The target was a bacterial NAD dependent epimerase/dehydratase family protein.

Target sequence: MSVRLAAIWGPLGRPDSPFVALPRLVHGAARGTVPDRPAYAEDGIDLCHVEDCARGIALVQTAERLAHRTYNVGGGRVVRDAEVADAIRAARPDAALPLLAGRTPGAPDADAHLDLGRITADTGYRPVHDIRPRIAAYLDWLDGHPR

Starting nanobody, numbered sequentially along the chain: QVQLVESGGGPVEAGGSLRLSCAASGRTDDILIMAWFRQAPGKEREFLSVLRWDDGSTSIADSVKGRFTMSRDPAKITVYLQMNGLKPEDTAVYYCAASNIEIMDGSGLGLTLSDWGQGTQVTVSS

The two are predicted to dock like this:
Amino acid sequence: MSVRLAAIWGPLGRPDSPFVALPRLVHGAARGTVPDRPAYAEDGIDLCHVEDCARGIALVQTAERLAHRTYNVGGGRVVRDAEVADAIRAARPDAALPLLAGRTPGAPDADAHLDLGRITADTGYRPVHDIRPRIAAYLDWLDGHPR
Amino acid sequence: QVQLVESGGGPVEAGGSLRLSCAASGRTDDILIMAWFRQAPGKEREFLSVLRWDDGSTSIADSVKGRFTMSRDPAKITVYLQMNGLKPEDTAVYYCAASNIEIMDGSGLGLTLSDWGQGTQVTVSS
Repeated sequence: MSVRLAAIWGPLGRPDSPFVALPRLVHGAARGTVPDRPAYAEDGIDLCHVEDCARGIALVQTAERLAHRTYNVGGGRVVRDAEVADAIRAARPDAALPLLAGRTPGAPDADAHLDLGRITADTGYRPVHDIRPRIAAYLDWLDGHPR
Repeated sequence: QVQLVESGGGPVEAGGSLRLSCAASGRTDDILIMAWFRQAPGKEREFLSVLRWDDGSTSIADSVKGRFTMSRDPAKITVYLQMNGLKPEDTAVYYCAASNIEIMDGSGLGLTLSDWGQGTQVTVSS
């Protein structure tokens, strides 16, 4: 049994992630600082909140009948860094969110997300955590646990 | 479970080359990725390279980019690490690992690698 996961995120992830902009933007907003690495408004990735990832894995691991040997667990769409910034600003209106226009020069197109057809059909898995409420919770958590 | 057996290590002079092999057996149908790591005495295990099984594409750590190359033989369910321009700093035990879990941003390699080989010693003399 094999599982492909989209990009995992949550409050215990690395603040300075080299892979995704979300933690850099969230931690920058919580600290009142500008991250060293720039983020581009139109860059995007399939983001899967850690709680959705864990639940999807558990559903595959405990399923009595699976029609396939490989399943995807993901967030079901591409989330743009501009959407992340909007979610942060909704929770922290005065946050400095330094996004560059466009996409990272030379970056691959980030329009793809993992297909969830198999895991939904066989387990009923669907992502349930929207970025706006989960980013608000992340920021609230950091207020009590500065990193 | 997947069993992994590394081979091809040994002594080599600085500037030389070695090709390591890692043969997989057991429940190999579930392998999504295979990877190479190394561990020098007194140091943490260091990621070197990862290969996606379905298309053979690879990623190489910056520290060895240009010198090390990863490849596979799908018929033998085997991956290779070609090591060129070896330096004394490359002296380490080299480990093969496999996983049935893949994270599509590369960030979780250490967390997802559940099957490890016994390792093969590479010793580079000056």

All structures and binding effects were computed rather than measured, and they may be mistaken.

The first mutant combined D30E, I31L, N100K and I103V and was predicted to grip the target far less firmly than the parent sequence. In the parent, binder D30 formed a salt bridge with target R69 and hydrogen bonds to M1 and S2, while I31 only grazed target S2. Binder N100 paired with the backbone of target V3, and I103 lay against target L5. The mutant could not be placed reliably, and no single mutation could be blamed.

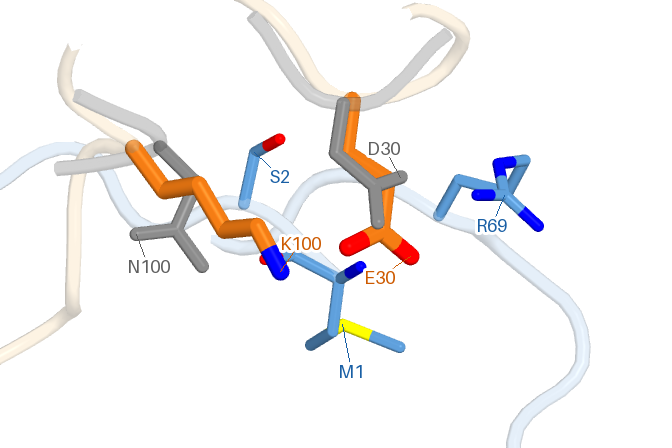
D30E and N100K overlaid on the parent pose near target M1, S2 and R69, with old side chains gray, new ones orange and target residues blue. In every panel, a dashed line is a polar contact in that particular model; a bond that most other predictions lack is treated as absent in the text.

For L32Q, predicted binding fell sharply. This CDR1 leucine had rested against target S2 and R4, and the glutamine mutant found no dependable pose. A polar amide may be a poor substitute for a nonpolar surface there.

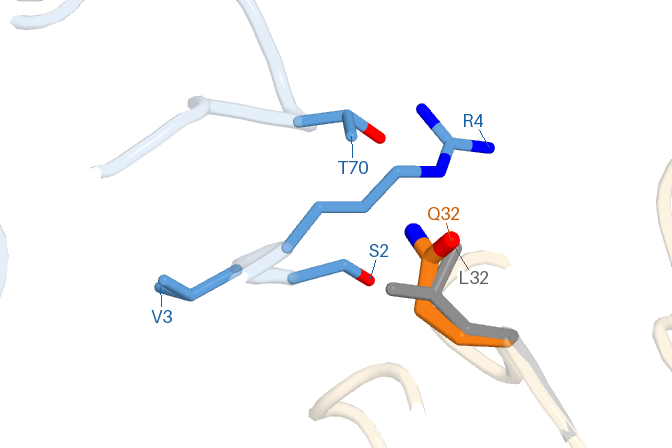
L32Q overlaid on the parent pose beside target S2, V3, R4 and T70.

The model suggested that I101Y, in CDR3, hindered recognition of the target. The isoleucine had made a hydrophobic contact with target L5. The mutant's placement was uncertain, leaving no new contacts to explain the loss.

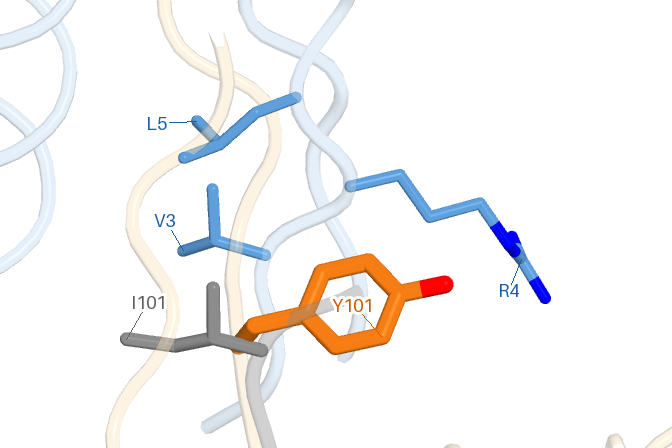
I101Y overlaid on the parent pose near target V3, R4 and L5.

With M104E, S107G, L109I and T112I, the binder was expected to hold the target much less firmly. Binder M104 had paired with the backbone of target L5 and leaned on target L114, and binder S107 had touched target F19. The other two positions made no lasting contact. No reliable complex emerged. A charge in place of the nonpolar methionine was a plausible cause, although it was not tested alone.

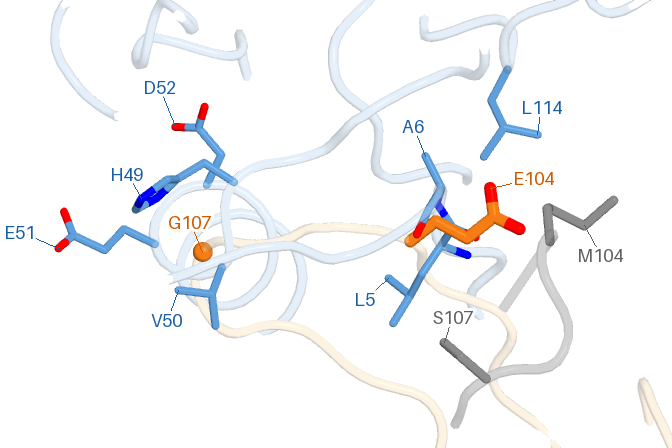
M104E and S107G overlaid on the parent pose, with target L5, A6, L114 and H49 through D52.

In this binder, E102S greatly boosted predicted binding. The serine kept the backbone hydrogen bonds to target V3 and L5 but gave up the glutamate's salt bridge with target R4. Elsewhere, binder L32 gained contact with target V3, binder R52 no longer sat near the like-charged R4, and binder D30 lost a hydrogen bond to target S2. A smaller side chain may have let the paired strands settle together, outweighing the lost salt bridge. This mutant became the parent sequence.

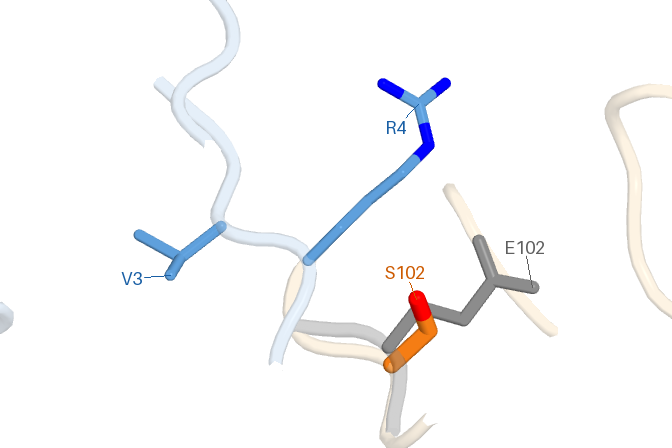
E102S beside target V3 and R4.

I103F yielded a binder predicted to grip far less firmly than the new parent. The isoleucine had nestled against target L5 and I8, whereas the phenylalanine mutant had no trustworthy pose. Since both residues are hydrophobic, the site probably depended on side-chain shape.

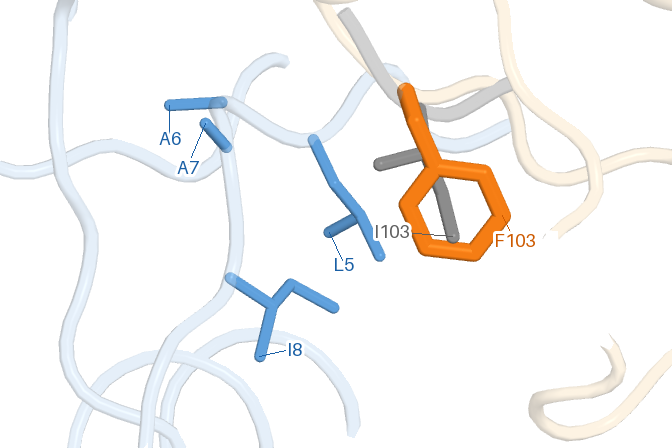
I103F with target L5, A6, A7 and I8.

For the combination of L32D, D54S, I101L and M104L, computed binding dropped steeply. Binder L32 had covered target S2, V3 and R4, binder D54 had formed a salt bridge with R4, and binder I101 had touched target L5. Binder M104 had reached target A6, I45, D46 and L114. With all of these altered and no reliable pose, the individual effects could not be separated.

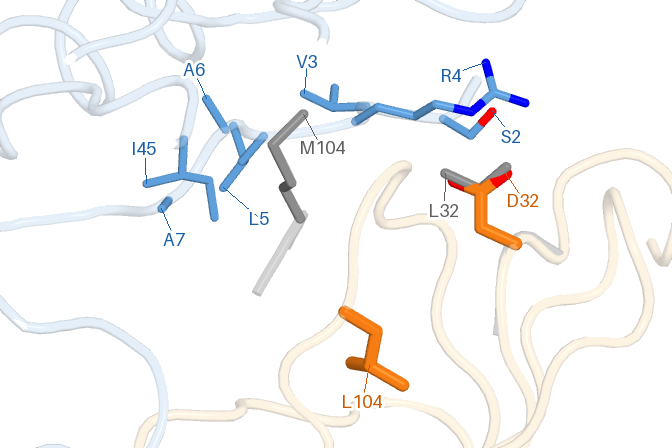
M104L and L32D overlaid on the parent pose, with target S2 through A7 and I45.

The model suggested that I101Y, now made in the parent carrying S102, strongly hindered recognition. The isoleucine's contact with target L5 again gave way to an uncertain placement, so serine at the neighboring position was not enough to accommodate tyrosine.

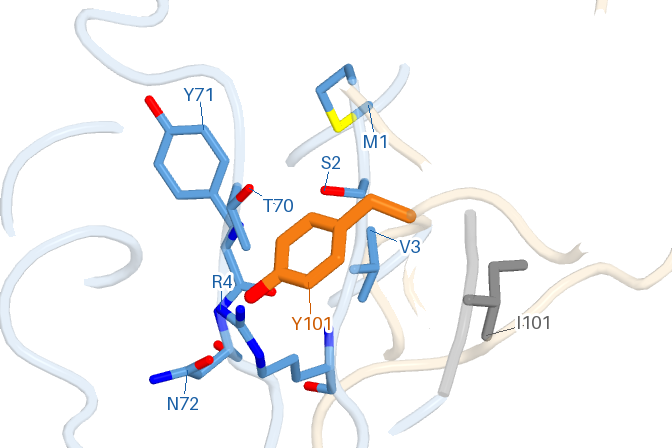
I101Y overlaid on the parent pose, with target M1 through R4 and T70 through N72.

With I101F, the binder was predicted to hold the target much less firmly. Phenylalanine, too, replaced the contact with target L5 without giving a dependable pose. The tyrosine hydroxyl was therefore unlikely to be the sole difficulty in this parent.

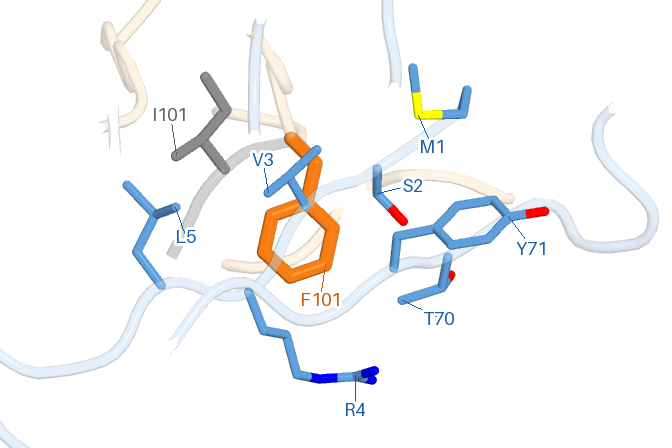
I101F overlaid on the parent pose, with target M1 through L5, T70 and Y71.

Together, R52E, I101Y, G106I and G108Y boosted predicted binding. In CDR2, E52 formed a salt bridge with target R4, where arginine had made no stable contact. Binder Y101 lay against target V3 and L5 and hydrogen-bonded to Q61 in a target helix. Binder I106 pressed on target F19, which glycine had only brushed. Binder Y108, replacing a glycine with no lasting contact, rested on target R14 and hydrogen-bonded to its backbone. Binder D105 also gained a hydrogen bond to target S17.

Because I101Y had been unfavorable alone, any benefit from it apparently depended on the accompanying mutations, none of which was isolated. All four were carried forward.

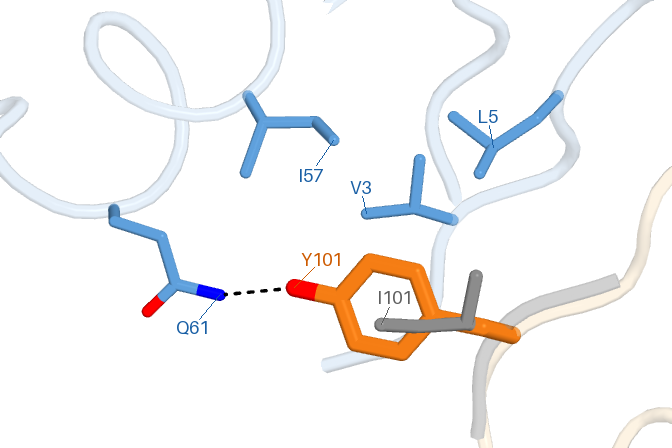
I101Y with target V3, L5, I57 and Q61.

D54T yielded a binder expected to grip far less firmly than this parent. The salt bridge with target R4 dwindled to a glancing contact, and binder S102 and M104 lost their backbone pairing with target L5, although S102 made other contacts. The aspartate may have held R4 in a position that kept the strands aligned, a role that E52 did not fill alone.

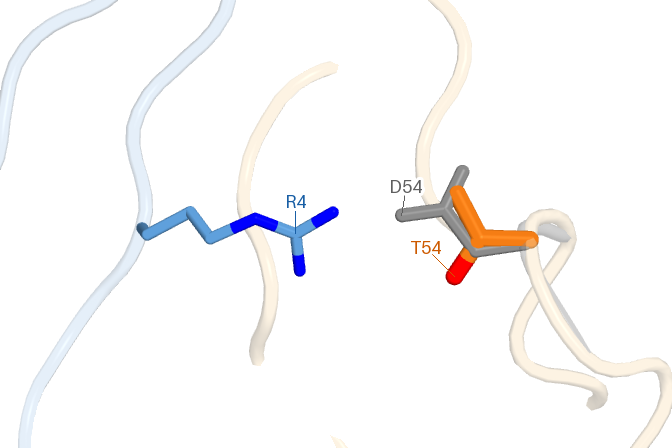
D54T near target R4, with the parent binder overlaid on the new pose.

For L109I, predicted binding stayed about the same. Neither isomer made a persistent contact with the target from this CDR3 position, and the parent was retained.

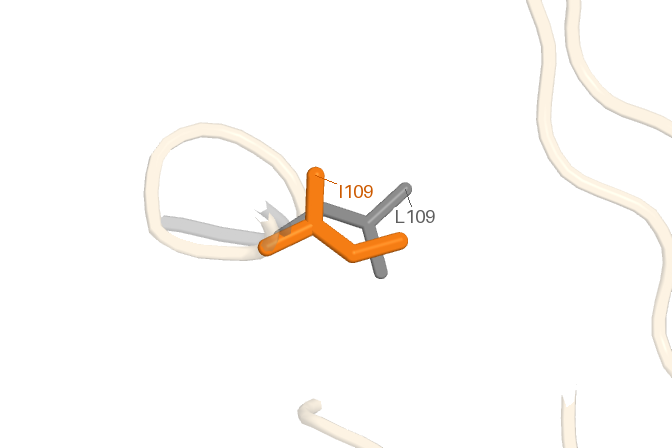
L109I, with no target residue close enough to be drawn.

The model suggested that T112I enhanced recognition of the target. Neither residue at this CDR3 position made a stable target contact. The backbone of binder S107 gained a hydrogen bond to target R14, while contacts of S107 with target P18 and of binder N100 with target S2 were lost. The effect was presumably indirect, perhaps through loop shape, and the contacts did not fully explain it. This mutant became the parent.

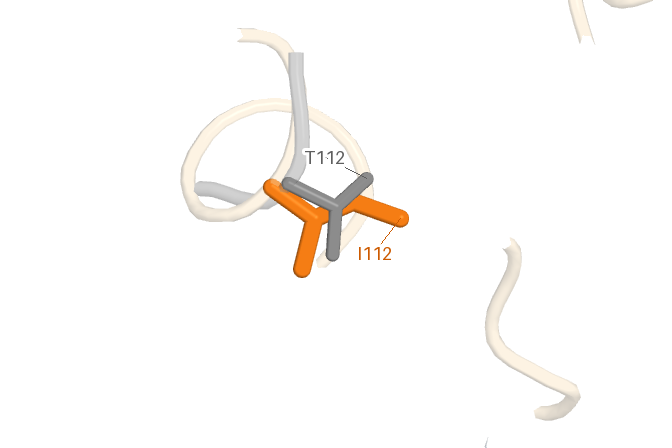
T112I, with no target residue near enough to be shown.

With N100Y, Y101S, I103P and S107D, the binder was computed to hold the target much less firmly. Binder Y100 kept the backbone pairing with target V3. However, S101 lost the tyrosine's contacts with target I57 and Q61 and scarcely reached V3 and L5, and P103 only skimmed target L5 and I8. Binder D107 gained a salt bridge with target R14 and a hydrogen bond to S17, which apparently did not offset the lost hydrophobic packing.

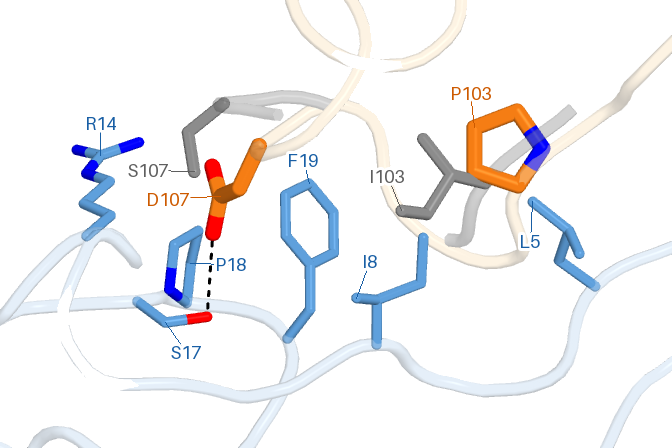
S107D and I103P with target L5, I8, R14, S17, P18 and F19, the parent binder overlaid on the new pose.

In this binder, D30N did not appreciably alter predicted binding. Asparagine preserved the contacts with target M1 and S2 and replaced the salt bridge to target R69 with a hydrogen bond. The charge thus seemed dispensable when the shape was kept. The parent was unchanged.

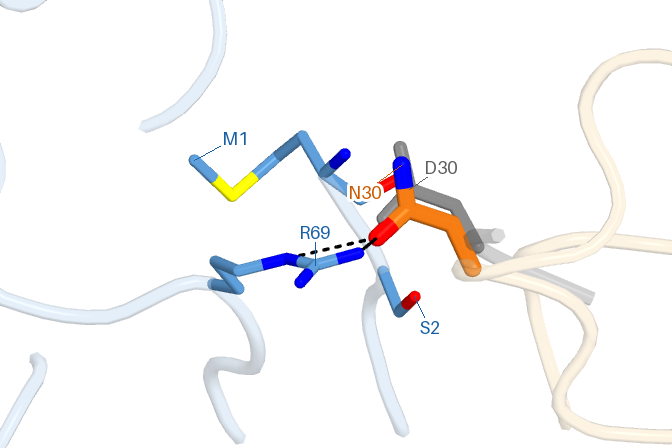
D30N beside target M1, S2 and R69.

D54E, N100S, S102V and Y108E yielded a binder predicted to grip less firmly than the parent. Binder E54 kept the salt bridge with target R4. Binder S100 and V102 kept their backbone pairing and added contacts with target S2 and R4, respectively. Binder E108, despite its complementary charge, hardly reached target R14, and the hydrogen bonds from binder positions 107 and 108 to that residue disappeared. Losing the tyrosine may have mattered most, but it was not tested separately.

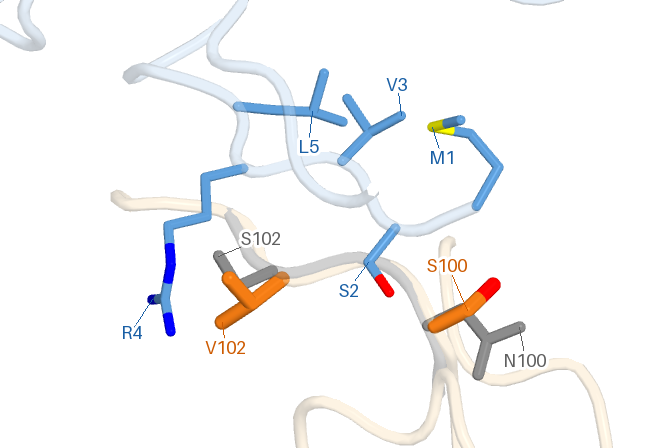
S102V and N100S alongside target M1 through L5.

The best design overall carried R52E, I101Y, E102S, G106I, G108Y and T112I. It had a confidently modelled interface and was predicted to bind far better than the starting nanobody.

Final sequence: QVQLVESGGGPVEAGGSLRLSCAASGRTDDILIMAWFRQAPGKEREFLSVLEWDDGSTSIADSVKGRFTMSRDPAKITVYLQMNGLKPEDTAVYYCAASNYSIMDISYLGLILSDWGQGTQVTVSS

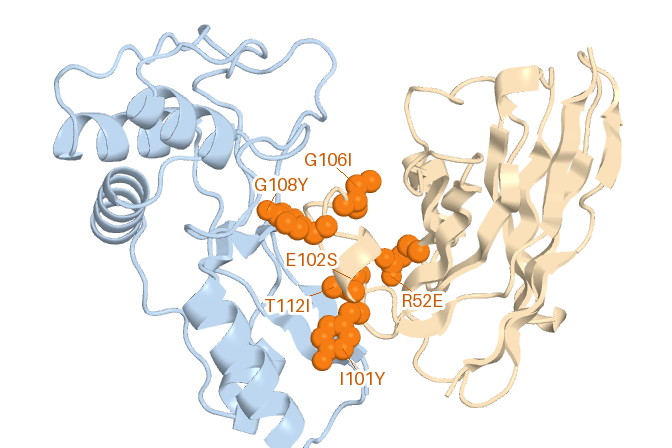
The final complex, with the target pale blue, the binder pale orange and side chains differing from the start as orange spheres.

Overall, the predictions favored a CDR3 that paired with the target's N-terminal strand, using the backbone of binder positions 100, 102 and 104 against target V3 and L5. The preferred side chains were a small serine at 102, isoleucine at 103 against target L5 and I8, and methionine at 104 reaching toward target I45 and L114. Target R4 was best met by leucine at binder position 32 and acidic residues at 52 and 54, with the charge at 54 most clearly supported. Position 30 accepted aspartate or asparagine.

Tyrosine at binder position 101 was favored only in company with E52, I106 and Y108, the last two covering target F19 and R14. Isoleucine at binder position 112 helped without direct contact. The predictions argued against polar residues at 32, removing the acid at 54, reshaping 103 and adding an aromatic ring at 101 on its own, as well as trading close packing for extra salt bridges.